# Designing a minibinder for bacteriohemerythrin

The starting design is a 66-residue minibinder that lays two helices against bacteriohemerythrin from Thiospirochaeta perfilievii.

Target sequence: MSKELIVEWTSIYKTGIDFIDVQHKRLFDEITKLKKLEQNSRETNREVYRILNFLEEYIIIHFSEEEAYMDKIGYDDIISHKSIHSNFIKEFDTLKNRLDSDGNYNPVQLFFFLIKWLQQHIAIEDQKYVNYQSIGK

Starting design: SSERRREELRRISDEIDSLEDQLFDFLRRKAESGDDDDEEIRRRTDFLMDQALEAFPIFIEILAAQ

Backbone model:
Amino acid sequence: MSKELIVEWTSIYKTGIDFIDVQHKRLFDEITKLKKLEQNSRETNREVYRILNFLEEYIIIHFSEEEAYMDKIGYDDIISHKSIHSNFIKEFDTLKNRLDSDGNYNPVQLFFFLIKWLQQHIAIEDQKYVNYQSIGK
Amino acid sequence: SSERRREELRRISDEIDSLEDQLFDFLRRKAESGDDDDEEIRRRTDFLMDQALEAFPIFIEILAAQ
Repeated sequence: MSKELIVEWTSIYKTGIDFIDVQHKRLFDEITKLKKLEQNSRETNREVYRILNFLEEYIIIHFSEEEAYMDKIGYDDIISHKSIHSNFIKEFDTLKNRLDSDGNYNPVQLFFFLIKWLQQHIAIEDQKYVNYQSIGK
Repeated sequence: SSERRREELRRISDEIDSLEDQLFDFLRRKAESGDDDDEEIRRRTDFLMDQALEAFPIFIEILAAQ
């Protein structure tokens, strides 16, 4: 069931902006890996820790590239979108601090955090700055 | 319509929030009671996470239909 949903990802989620589509696919792949992990194992803690490190790098690279793209096209609501990025960073830092403090890297907490983020992120990108380029011409 | 689309997206988002709440409520009750039936916990966790994944592709399809 879940494997077939993964196979269908690329045809549904494409924005037409290659770096965005690649980054969305990578994030969805990490969510799928989280679903497969068994709780309370050393292997699971190691994998969740790796995914947290991926997210730290993802935040830096992806948000910077999105913000640069929005500047390039003159997107008129860039301040609102940057605020969404800032809120995500705050929520991620809160989650990471809780997981580090607990010493038990719970994949369920990270899974729901990412699922909710991906929904919000895709909806905003699809409706706002991706469509802005076609209107702004 | 645009309003119907927004309501559907909100409903799906609410459904995922509800699934998250159900799972953490279940896990909290298990921890408080000292119940250590690991197989029940795994099954319930897997079921709720599967429901969340299934709701997610529907959300994407609604956005793509715009």

Binder helix 1 lies along target Val108, Gln109, Phe112 and Lys116. Helix 2 runs from target Lys35 across Phe111 and Ile115 to Ile122 and Ala123. All structures and outcomes here are computed predictions, untested by experiment.

## Candidate 1

Problem: Binder Leu23 rests on target Val108, and binder Phe59 on target Gln119 and Ala123. What do L23E and F59I do together?

Solution: The candidate is predicted to bind worse and is dropped. It has no reliable placement, so contacts cannot explain why, though a charge beside target Val108 may be unfavorable.

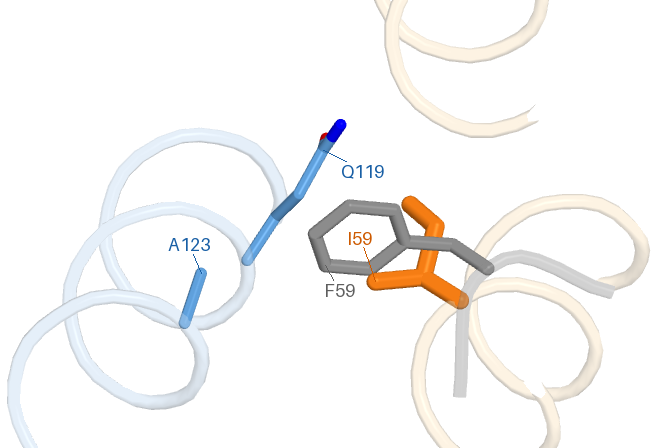
F59I near target Gln119 and Ala123, with the old side chain gray, the new one orange and target residues blue. These views use one predicted model apiece and draw its polar contacts as dashes; the text follows the consensus of the predictions, so the two can differ.

## Candidate 2

Problem: Phe24, in binder helix 1, touches target Val108 and Gln109. How does F24L fare?

Solution: Predicted affinity rises, and the replacement is kept. Leucine holds both contacts, while binder Leu19 and Met49 gain target Phe112 and Val108, respectively. A smaller hydrophobic side chain may let the helices settle closer.

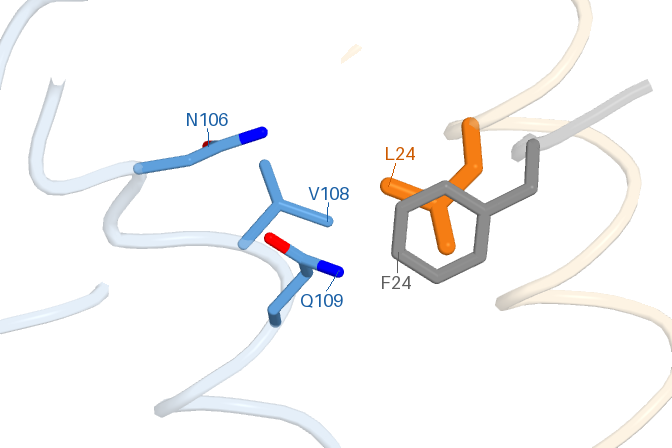
F24L near target Asn106, Val108 and Gln109.

## Candidate 3

Problem: Binder Glu20 lies against target Phe112 and forms a salt bridge with target Lys116; binder Leu27 grazes target Gln39, Asn106 and Val108. What follows from E20K with L27A?

Solution: The predicted effect is strongly negative, so neither stays. No dependable pose emerges. Repulsion from target Lys116 is a plausible cause, although L27A may contribute.

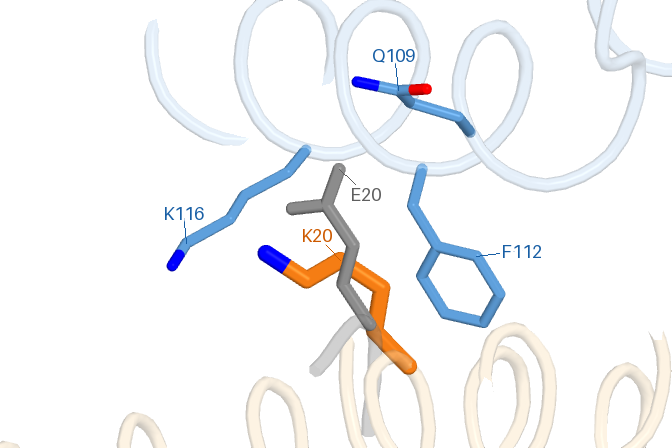
E20K near target Gln109, Phe112 and Lys116.

## Candidate 4

Problem: Binder Ile16 contacts target Phe112, Ile115 and Lys116, while Ala64, late in binder helix 2, has no consistent partner. What happens with I16V and A64R?

Solution: This is a better predicted binder, and both carry forward. Valine loses target Ile115, but arginine reaches target Ile12 and hydrogen-bonds to its backbone, possibly anchoring the helix end. This comparison cannot separate their effects.

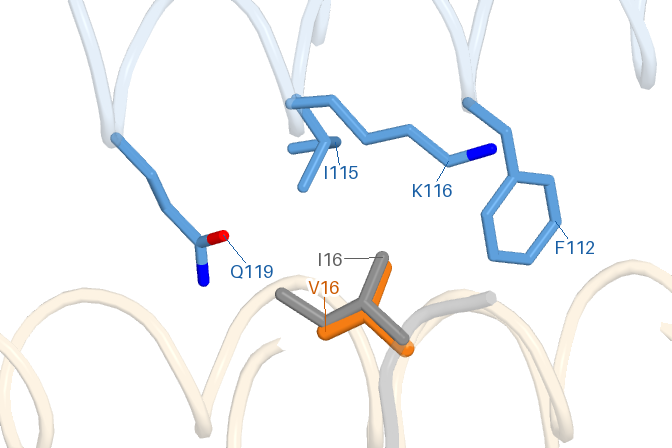
I16V near target Phe112, Ile115 and Lys116.

## Candidate 5

Problem: Leu53, in binder helix 2, sits against target Lys35 and Phe111. What does L53I do?

Solution: Predicted affinity is about unchanged, so leucine stays. Isoleucine retains both partners and adds target Leu5 and Val7, so extra contacts need not bring a gain.

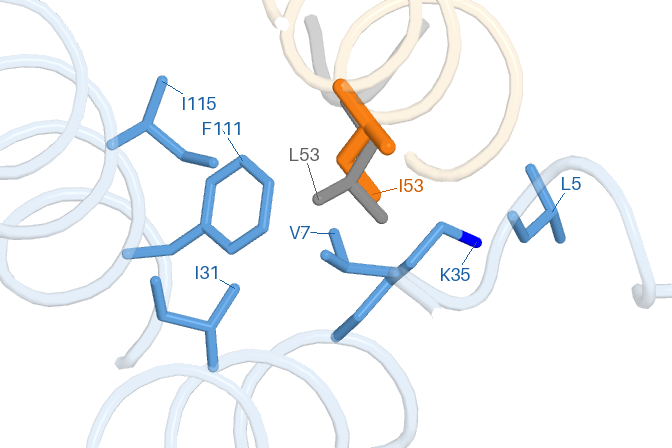
L53I near target Leu5, Val7, Lys35 and Phe111.

## Candidate 6

Problem: Binder Asp50 makes a salt bridge with target Lys35, and binder Phe56 meets target Tyr13, Leu118 and Gln119. How do D50E and F56L fare?

Solution: The candidate scores above the best design so far and succeeds it. The longer glutamate keeps the bridge and reaches target Leu5. Leucine contacts target Tyr13, Phe28 and Ile115, and binder Ile60 and Leu63 gain target Ile122, though some nearby contacts disappear. Either replacement may seat helix 2 more snugly.

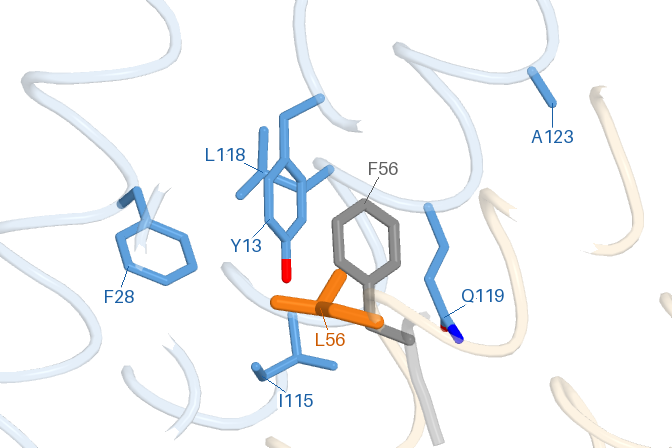
F56L near target Tyr13, Phe28, Ile115 and Leu118.

## Candidate 7

Problem: Met49, in binder helix 2, nestles among target Lys35, Val108 and Phe111. What is the effect of M49W?

Solution: Predicted affinity falls sharply, and methionine stays. Tryptophan loses target Val108, and binder Glu50 loses target Leu5. The rigid rings probably fit poorly in a space that suits a flexible chain.

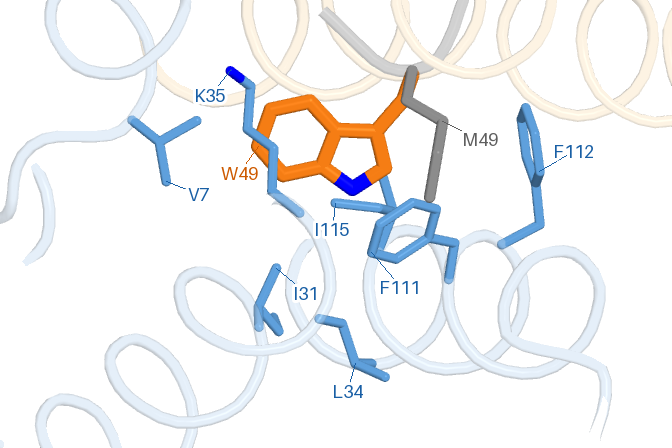
M49W near target Lys35, Phe111 and Phe112.

## Candidate 8

Problem: Binder Asp17 pairs its charge with target Lys116, and binder Phe59 covers target Gln119 and Ala123. What comes of D17N with F59L?

Solution: This poorer predicted binder is set aside. Neutral asparagine trades the salt bridge for a hydrogen bond, and leucine misses target Ala123. Either loss could be responsible.

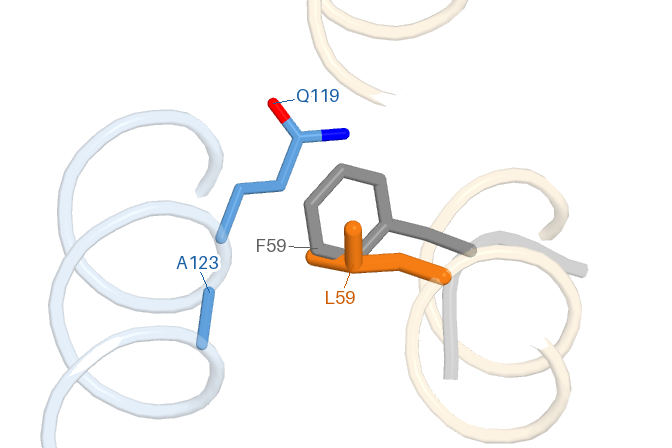
F59L near target Gln119 and Ala123.

## Candidate 9

Problem: Binder Glu20 engages target Phe112 and Lys116, while binder Glu54 touches target Leu5. How do E20L and E54K fare?

Solution: The candidate is predicted to bind far worse and is discarded. Its placement is uncertain. Leucine cannot form a salt bridge, so losing that acid may again be costly, but E54K could share the blame.

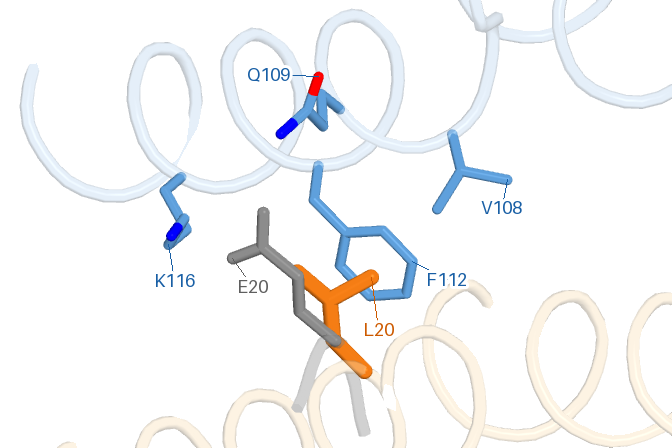
E20L overlaid on the earlier design's pose, near target Phe112 and Lys116.

## Candidate 10

Problem: Glu61, in binder helix 2, only brushes target Ile12. What does the charge reversal E61R do?

Solution: The predicted effect is roughly neutral, and it is not adopted. Arginine leans on target Ile12, apparently without finding a partner for its charge.

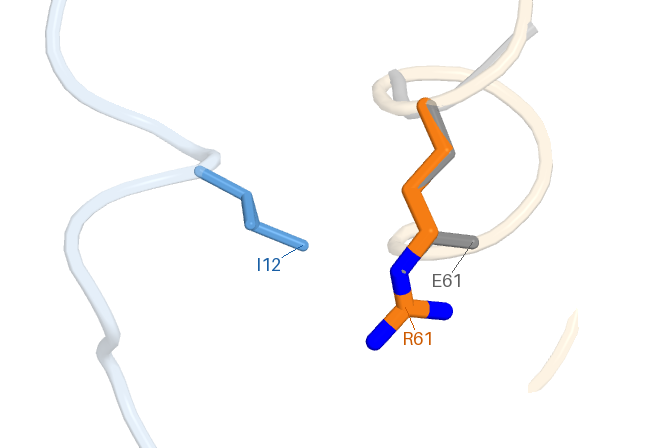
E61R near target Ile12.

## Candidate 11

Problem: Binder Glu50 touches target Leu5 and bridges to target Lys35; binder Ala55 skims target Gln119. What happens with E50G and A55G?

Solution: The candidate scores about level with the best design so far, which stands. The bridge disappears, while binder Val16 gains target Ile115. Since glycine also tends to destabilize helices, this tolerance suggests the bridge is dispensable.

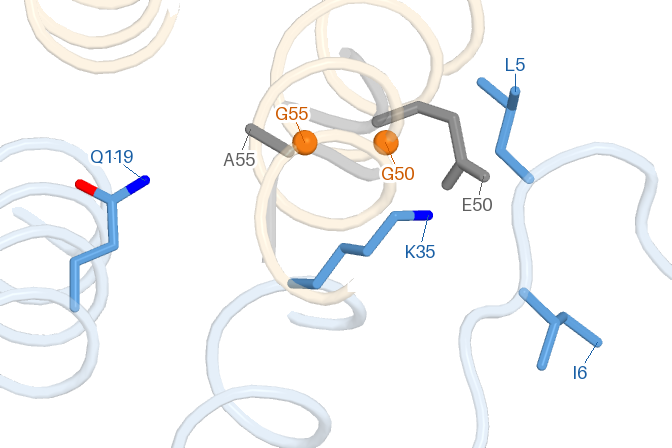
E50G and A55G near target Leu5, Lys35 and Gln119.

## Candidate 12

Problem: Binder Leu53 contacts target Val7, Lys35, Phe111 and Ile115; binder Leu56 contacts target Tyr13, Phe28 and Ile115. What do L53V and L56F do?

Solution: Predicted affinity falls steeply, so both leucines remain. Each new side chain finds other partners but loses target Ile115. A shorter residue beside a bulkier one may fit this hydrophobic patch poorly.

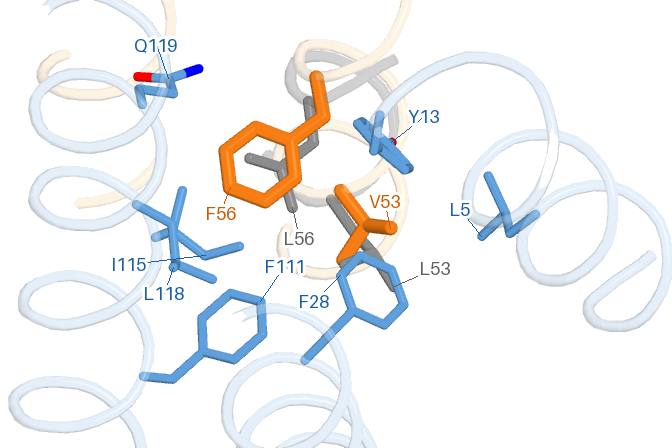
L53V and L56F near target Phe28, Phe111 and Ile115.

## Candidate 13

Problem: Binder Val16 meets target Phe112 and Lys116, and binder Glu50 meets target Leu5 and Lys35. How does V16T with E50Y compare?

Solution: Predicted affinity hardly moves, and neither is kept. Threonine hydrogen-bonds to target Gln119, while tyrosine gives up the salt bridge and lies on target Leu5 and Val7. New hydrogen bonds elsewhere, to target Ser2 and Leu5, may offset the losses.

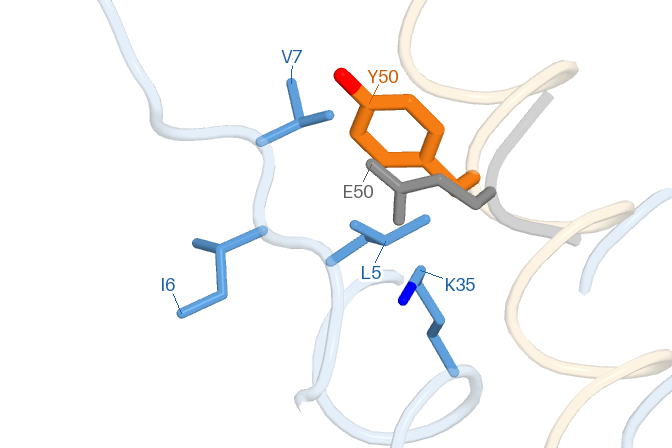
E50Y near target Leu5, Val7 and Lys35.

## Candidate 14

Problem: Binder Val16 sits against target Phe112 and Lys116. What does restoring isoleucine through V16I do?

Solution: The candidate is predicted to bind about equally well, so valine stays. Isoleucine regains target Ile115 without evident benefit, suggesting that A64R drove the gain in candidate 4.

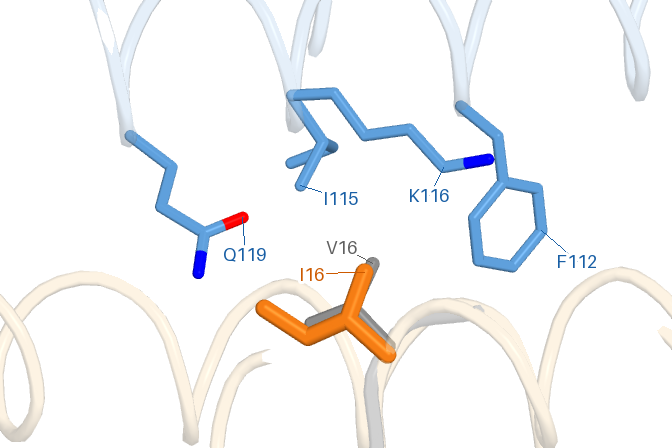
V16I near target Phe112, Ile115 and Lys116.

## Candidate 15

Problem: Binder Leu19 touches target Phe112, and binder Leu53 lies among target Val7, Lys35, Phe111 and Ile115. What follows from L19V with L53K?

Solution: This is a far poorer predicted binder and is dropped. No trustworthy pose is available. Burying a positive charge near target Lys35 is probably costly, though L19V may also matter.

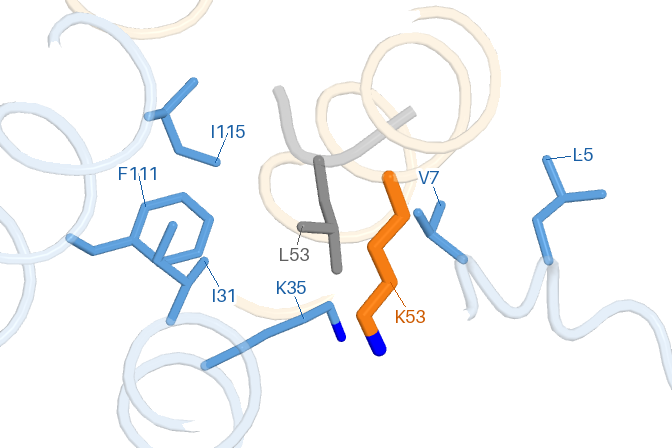
L53K overlaid on the earlier design's pose, near target Lys35, Phe111 and Ile115.

## Candidate 16

Problem: Binder Ala52 faces target Phe111 and Phe112, and binder Ile60 contacts target Ile12, Tyr13 and Ile122. How do A52V and I60L fare?

Solution: The predicted effect is strongly negative, and both are rejected. Valine adds target Ile115, leucine loses target Ile122, and binder Leu19 and Leu24 lose target Phe112 and Gln109, respectively. Valine's bulk may displace helix 1, or leucine's shape may fit less well.

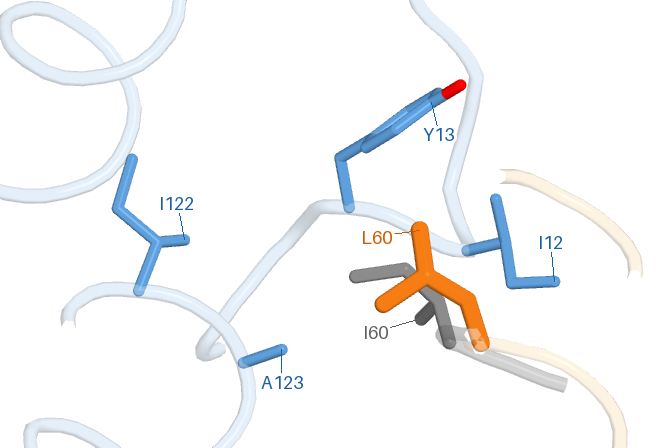
I60L near target Ile12, Tyr13 and Ile122.

## Candidate 17

Problem: Pro57, in binder helix 2, rests on target Val7 and Tyr13, while binder Glu61 grazes target Ile12. What do P57V and E61R do together?

Solution: Predicted affinity rises, and both are kept. Valine contacts target Leu5 and Glu8, and arginine forms a salt bridge with that glutamate. Since E61R alone changes little, P57V appears necessary; removing proline may regularize the helix and position the arginine.

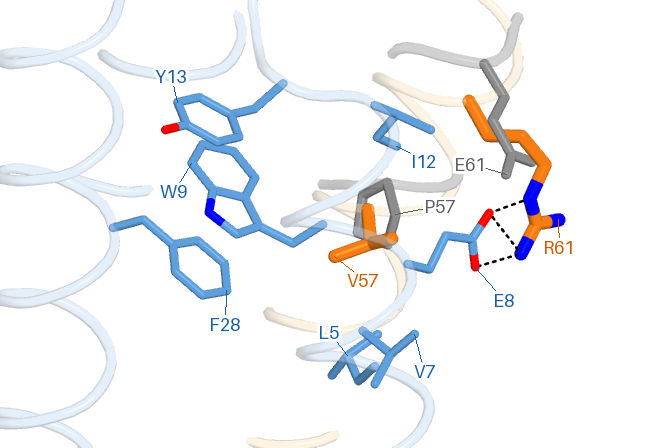
P57V and E61R near target Leu5, Glu8, Ile12 and Tyr13.

## What this target wants

The overall best is candidate 17, which carries I16V, F24L, D50E, F56L, P57V, E61R and A64R and is predicted to bind far better than the start.

Final design: SSERRREELRRISDEVDSLEDQLLDFLRRKAESGDDDDEEIRRRTDFLMEQALEALVIFIRILRAQ

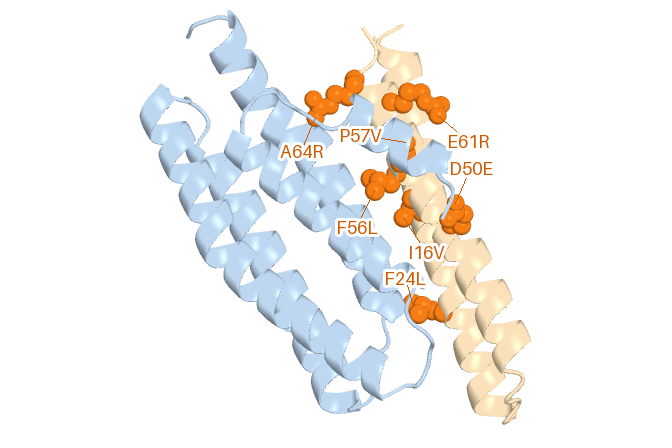
The final complex, with the target pale blue, the binder pale orange and side chains that differ from the start as orange spheres.

The predictions favor moderately sized hydrophobic side chains over target Val108, Phe111, Phe112 and Ile115: binder Leu19, Leu23, Leu24 and Leu56, flexible Met49, small Ala52, and leucine or isoleucine at 53. Binder Phe59 and Ile60 extend this surface toward target Ile122 and Ala123.

Around that core, they favor complementary polar groups: binder Asp17 and Glu20 facing target Lys116, binder Arg61 with Val57 facing target Glu8, and binder Arg64 reaching the target backbone. Binder positions 16 and 50 tolerate variety.

They disfavor bulky rings at binder positions 24, 49 and probably 56, charges at 23 or 53, and loss of the acids facing target Lys116. Many of these preferences come from paired replacements, so individual contributions remain uncertain.